The target is a PilT lytic transglycosylase (SLT domain) protein from Enterobacterales. Its site is a mostly helical surface with adjoining loops, carrying aromatic, aliphatic and charged side chains.

Target sequence: MQKGRVLLFLHLRSANMNIIPFWLAMSMTTAAQAFCFNEAGAIYQIDPKLLKAIAQQESSLSAREVNINRDKQGRVLSTDYGLMQINSIHIPKLQKMGVIRNQQDLLNQPCLNVKIGAWILAQHLRECGVNWACLGSYNAGFHPRNEKKRLRYAQQIYARYWPIVSGDRRTP

The starting design is a 78-residue helical minibinder: MDPELEEIAEGFLKIFEDLYEQIKAKDPELAEEMMKEFEELESQKELSQEEFVEKFLNLLVKYGEKAGIRHRAMRRNQ

Computed backbone of the complex, before any changes:
């Protein structure tokens, strides 16, 4: 197995010194407390740093981000709203529960958006278990054909999350 | 070989590399344990891609905790 270990070590040697994500994550942690990541994490028992990593991936921490999901023919399937990119499929239930009046609340109330995103993620974890496959489903759902999309999302989130949780202890 | 899956795998390997180097700097024996466990996981050819990623990330959580890095992403909701 020496060849596999050598290839892994060669990848370690090619790693760049990339301190920008670390300092950027620290700065964003301070600014992002206004978006209620700590509060939402406490309510739903999710690491606030994970919620922040999701918001970074989904919206670049932009409270008013809107993305339209289309099929191959360009027809609108759904729309994603705000910091946590809340999918429009959730809107009828959120309205019935009295949580929002309409989709504009998802853009105009960033703290509410984060709490809703955390609530959706917590429901996924309850249904399928606490694992990265469930996390990938936040973006790509559970359809068997979306396995690669779930894996890519999980990798993207972990890549943002890891510097936040590991960089505080990096000293010579 | 699917190029997209290779990119995904490289992304996870970069995370493994970073943790391994952090552990090796403090506790070379623990780093060797981490590498052995990764090699054992890699040898399990029957795993689906999602199963491998799940076990790999659990390995990262395990050795991160042994190294004092808290990154348990989720707590059990009752």
């Amino acid at each position: 197995m020496q060849k596999g270990r050598v290839l892994l070590f060669l990848h370690l040697r090619s790693a760049n010194m990339n301190i920008i994500p670390f300092w950027l994550a620290m700065s964003m942690t301070t600014a992002a407390q206004a978006f209620c990541f700590n509060e939402a994490g406490a309510i739903y028992q999710i690491d606030p740093k994970l919620l922040k990593a999701i918001a970074q991936q989904e919206s670049s921490l932009s409270a008013r981000e809107v993305n339209i999901n289309r099929d191959k023919q360009g027809r609108v399937l759904s729309t994603d709203y705000g910091l946590m990119q809340i999918n429009s499929i959730h809107i009828p239930k959120l309205q019935k529960m009295g949580v929002i009046r309409n989709q504009q609340d998802l853009l105009n109330q960033p703290c509410l958006n984060v709490k809703i995103g955390a609530w959706i993620l917590a429901q996924h974890l309850r249904e399928c278990g606490v694992n990265w496959a469930c996390l990938g489903s936040y973006n790509a759902g559970f359809h068997p054909r979306n396995e690669k999309k779930r894996l890519r999302y999980a990798q993207q989130i972990y890549a943002r999350y890891w510097p936040i949780v590991s960089g505080d202890r990096r000293t010579p | 070989m699917d190029p997209e899956l290779e990119e995904i795998a490289e992304g996870f390997l970069k995370i493994f590399e970073d943790l391994y180097e952090q552990i090796k700097a403090k506790d070379p024996e623990l780093a060797e344990e981490m590498m052995k466990e990764f090699e054992e996981l890699e040898s399990q050819k029957e795993l689906s891609q999602e199963e491998f990623v799940e076990k790999f990330l659990n390995l990262l959580v395990k050795y991160g905790e042994k190294a004092g890095i808290r990154h348990r992403a989720m707590r059990r909701n009752q």

All structures and outcomes here are computed predictions, and no binding has been measured. Each mutant carries one or two swaps in the binder and is compared with the template, the best design so far.

Would the mutant with G11->H and L60->Y outcompete the starting template? No, it is predicted to lose badly. In the template, G11 in helix 1 grazes target Q155, and L60 in helix 3 rests on target Y158. The mutant cannot be placed reliably on the target. Added bulk may be responsible, though neither swap is tested alone.

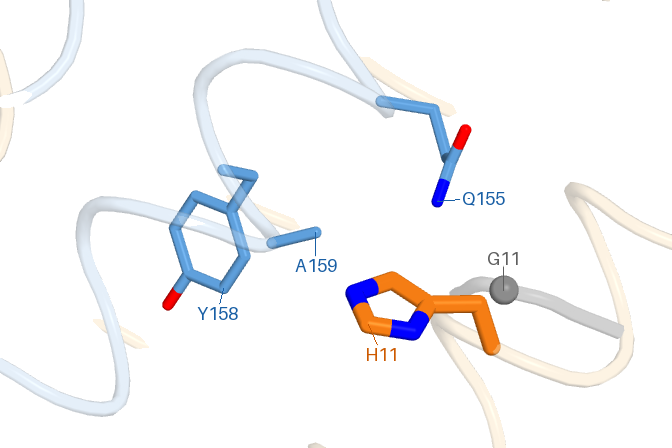
G11->H beside target Q155, Y158 and A159, with the old side chain gray, the new one orange and target residues blue. These views use one predicted model apiece and draw its polar contacts as dashes; only those that persist from model to model count as bonds in the text.

True or false: F12->H with I15->W changes binding very little? False; predicted binding deteriorates sharply. On helix 1, F12 lies against target A154 and Q155, and I15 against target Y158 and W162. No convincing complex emerges after the swaps, perhaps because this helix face cannot take the extra polarity or size.

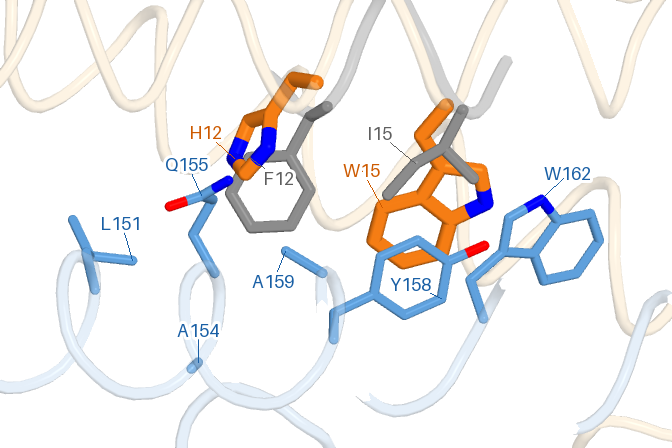
F12->H and I15->W near target A154, Q155, Y158 and W162.

Do I69->R and R75->D leave affinity intact? No, predicted affinity drops steeply. In the binder's tail loop, I69 nestles against target W162, V165 and S166, while R75 forms a backbone hydrogen bond with target Q45. The mutant has no dependable binding position. A charge on that largely nonpolar patch is one plausible cause.

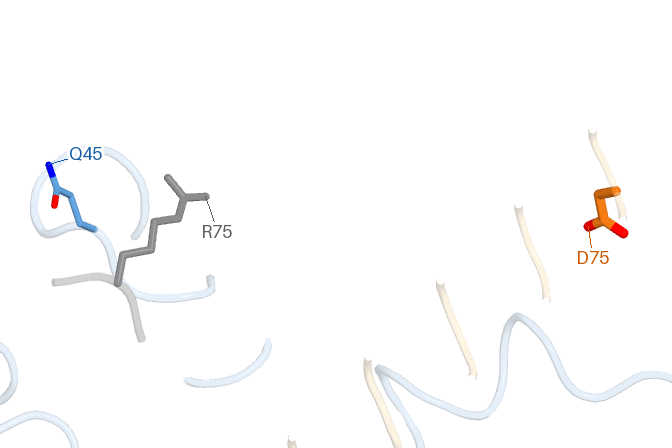
R75->D near target Q45, with the mutant laid onto the template's pose.

Does I69->F improve or worsen binding? It is predicted to improve it. The binder's new ring keeps contact with target W162 and S166 but leaves V165. The binder also shifts: its V61 reaches target W132, its L60 leaves target Y158, and its D18 loses a salt bridge to target R170. An aromatic ring may suit the tryptophan better, though the shift could contribute. This mutant becomes the template.

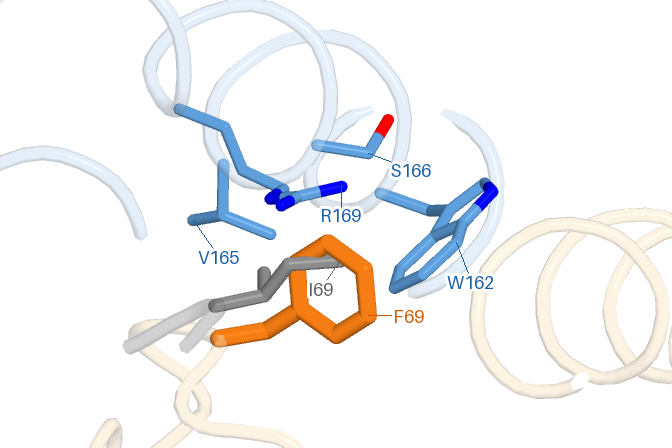
I69->F beside target W162, V165 and S166.

Is the mutant with E54->L and R70->A affinity-enhancing, affinity-reducing or neutral? Affinity-enhancing, as modelled. E54 in helix 3 touches target A133 and sits near the negative target E147, whereas L54 meets target L151. In the tail, A70 leans on target Y161, replacing a backbone hydrogen bond. Less charge repulsion and more nonpolar contact could both help, and both swaps are carried forward.

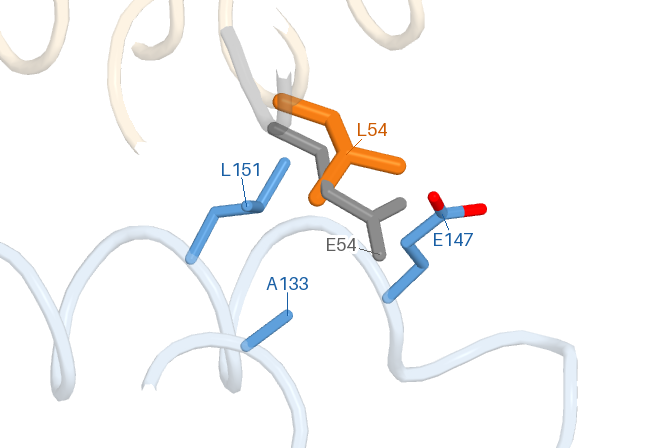
E54->L near target A133, E147 and L151.

Would M74->H with R75->Y outcompete the template? No, it is expected to lose. The tail's M74 fills a pocket formed by target L50, L125, N131, W132 and L135, while H74 reaches only target Q45 and V130. Binder Y75 keeps the backbone bond and adds contact with target Q45, I46 and P48, apparently too little to offset the vacated pocket.

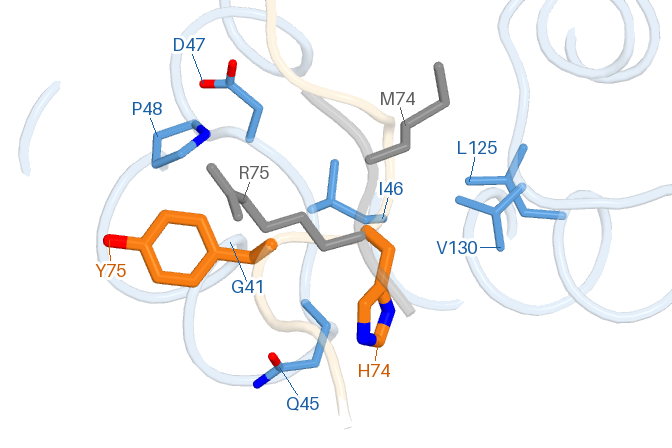
M74->H and R75->Y near target Q45, I46, P48, L125 and V130.

True or false: F12->L with L57->F makes little difference to binding? False; computed binding improves. In helix 3, L57 touches target W132, but F57 spans target W132, A154, Q155 and Y158. Binder position 12 stays against target Q155. The ring's wider reach is a likely explanation, although the smaller L12 may help accommodate it. Both swaps join the template.

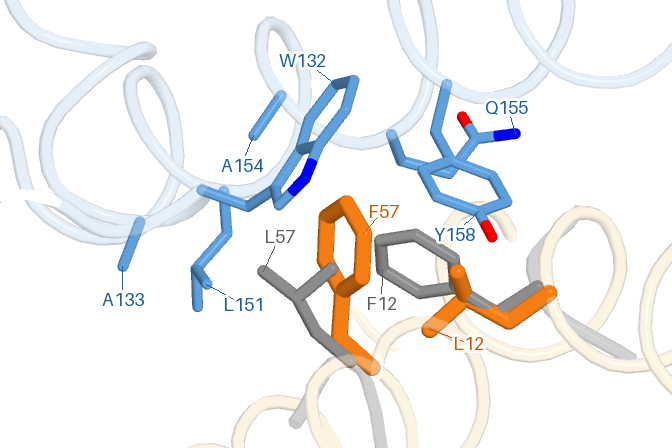
F12->L and L57->F among target W132, A154, Q155 and Y158.

Is affinity intact after G11->H and E50->T? Yes, predicted affinity is about the same, so the template stays. Binder H11 settles against target Q155, and T50 in helix 3 touches target E147 without the former like charge. However, binder I8 loses target L151. Histidine is tolerated at position 11 here, which casts suspicion on L60->Y in the first mutant, though the template has since changed.

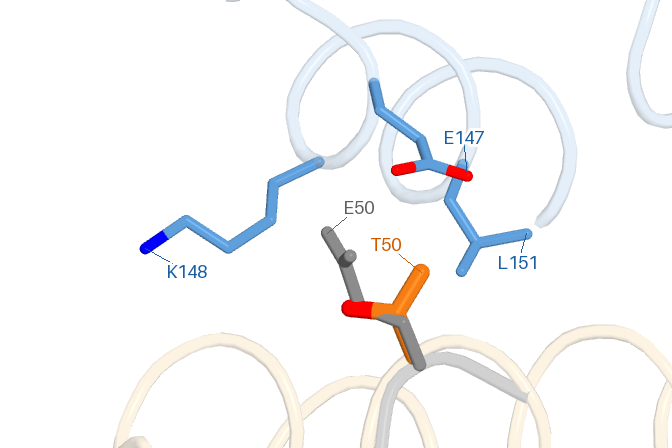
E50->T near target E147, K148 and L151.

Do L19->M and R76->V improve or worsen binding? They improve it in the prediction. The tail's R76 only brushes the target, whereas V76 forms a backbone hydrogen bond with target Q45 and tucks against target I46, A122, L125 and R126. In helix 1, M19 keeps target W162 and adds Y158. Either gain could matter, and both swaps are kept.

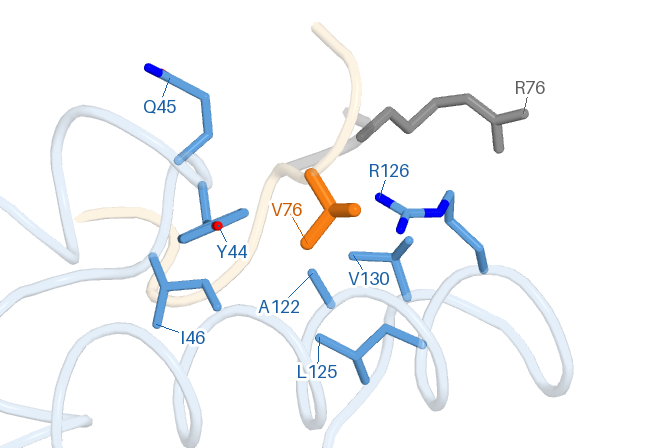
R76->V among target Q45, I46, A122, L125 and R126.

How would you classify F69->Y with N77->E: affinity-enhancing, affinity-reducing or neutral? Neutral, by prediction. Binder Y69 retains target W162 and S166 and adds R169. Binder E77 makes a backbone hydrogen bond to target R126, which N77 hardly reaches. The contacts do not explain why these additions bring no benefit, and the template is unchanged.

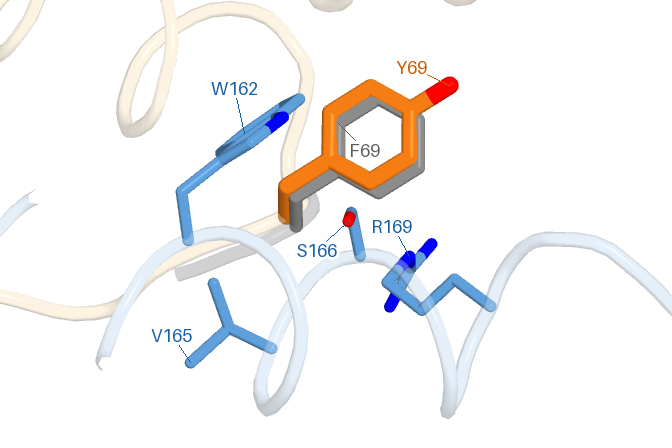
F69->Y beside target W162, S166 and R169.

Would a mutant carrying D2->W and R75->K beat the template? No, the prediction has it losing. Near the binder's N-terminus, D2 forms a salt bridge with target K148, while W2 finds no lasting partner. Binder E4 loses its bridge to that lysine too. Since K75 preserves the backbone bond to target Q45, lost charge pairing is the likelier cause.

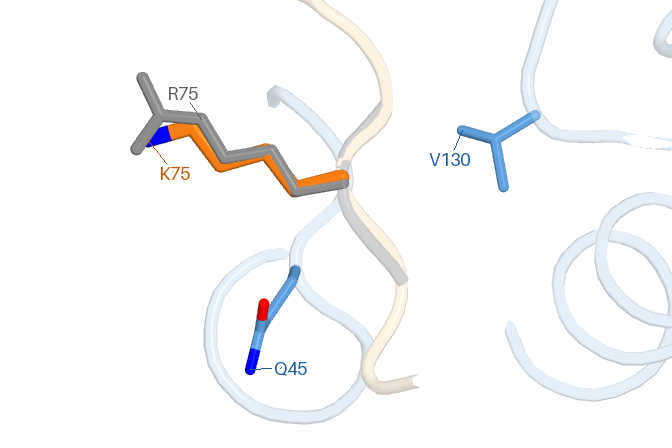
R75->K near target Q45 and V130.

True or false: L12->Y with R75->T hardly alters binding? False; modelled binding deteriorates. Binder Y12 and T75 keep the earlier contacts and add hydrogen bonds to the backbones of target Q155 and Q45, respectively. Yet binder F57 loses target Q155, and binder V61 loses target Y158. The tyrosine may disturb the seating of helix 3.

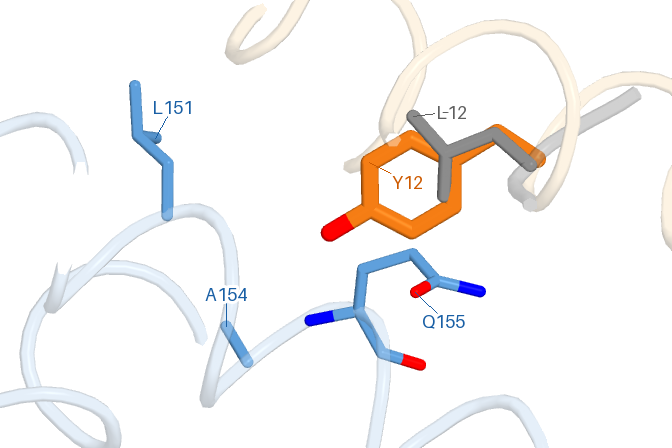
L12->Y beside target L151, A154 and Q155.

Do E4->V and L12->F leave affinity intact? Yes, computed affinity holds about level. In helix 1, V4 touches target K148 and R152 in place of E4's salt bridges, and F12 meets target Q155 as L12 does. Those bridges appear replaceable, perhaps because binder D2 remains. Neither swap is kept.

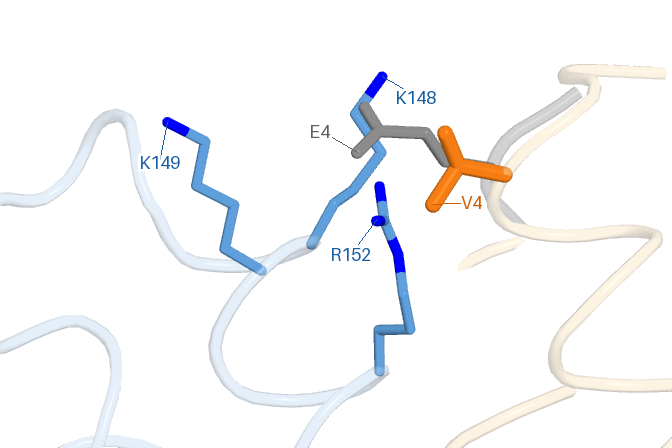
E4->V near target K148, K149 and R152.

Can you tell whether M74->R with N77->D improves or worsens binding? It is predicted to worsen it greatly. Binder R74 only skims the target instead of filling the methionine's pocket, and D77 loses N77's faint contact with target R126. The tail's backbone bonds to target D47 and Q45 also vanish. As with histidine, a polar residue at position 74 seems unable to anchor the tail.

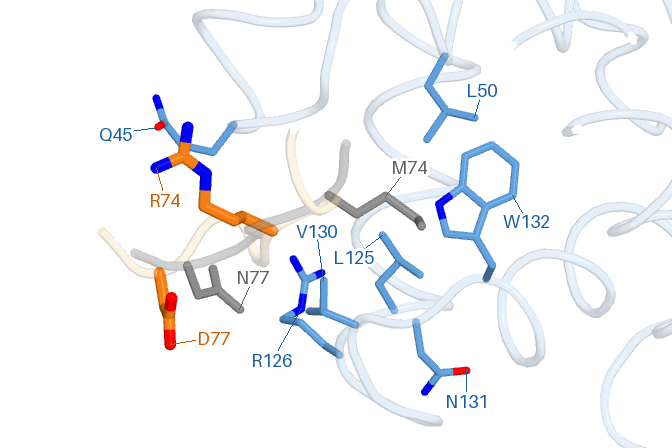
M74->R and N77->D near target Q45, L50, L125, R126 and W132.

Is F57->K with A73->T affinity-enhancing, affinity-reducing or neutral? Strongly affinity-reducing, as modelled. Binder K57 keeps only target A154, giving up W132, Q155 and Y158. In the tail, T73 retains A73's backbone bond to target D47 but loses contact with target Y161. Replacing a ring with a charge between aromatic residues is probably costly, though the threonine may share the blame.

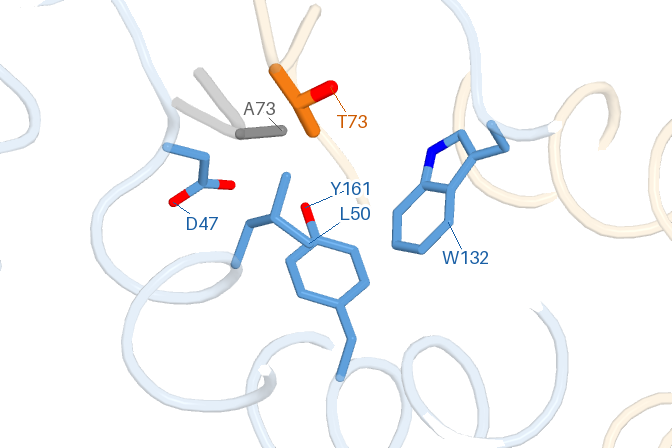
A73->T near target D47, L50, W132 and Y161.

The best design overall is the template reached with L19->M and R76->V, which also carries F12->L, E54->L, L57->F, I69->F and R70->A. It is predicted to bind far better than the start.

Final sequence: MDPELEEIAEGLLKIFEDMYEQIKAKDPELAEEMMKEFEELESQKELSQEEFVLKFFNLLVKYGEKAGFAHRAMRVNQ

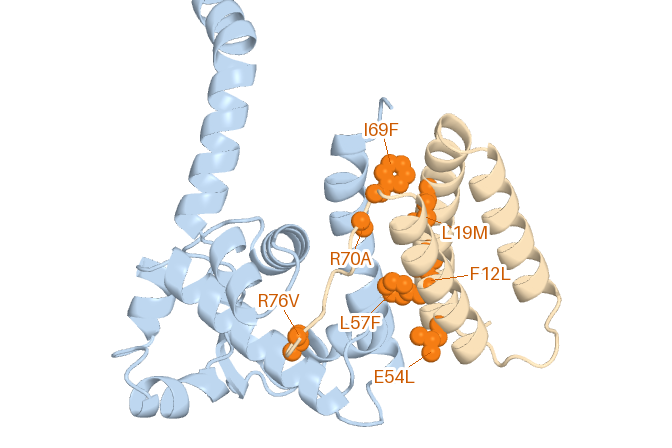
The whole final complex, with the target pale blue, the binder pale orange and side chains that differ from the start as orange spheres.

The predictions favor a binder that covers target W132, Y158 and W162 with nonpolar side chains: phenylalanine at binder positions 57 and 69, supported by I15, M19 and V61. Tyrosine also appears acceptable at 69. Only I69->F is tested alone, so the other preferences are inferred from paired swaps.

In the tail, they favor methionine at 74 for the pocket around target L125, valine at 76, and alanine at 70 and 73 against target Y161, along with backbone hydrogen bonds to target Q45 and D47. Elsewhere, they favor an acidic residue at binder position 2 facing target K148, an uncharged one at 54, and leucine or phenylalanine at 12.

They disfavor charges at binder positions 57 and 69, polar replacements at 74, polar rings at 12, and possibly bulkier rings at 15 and 60. Extra hydrogen bonds or peripheral contacts are not expected to make up for lost nonpolar packing at the center of the site.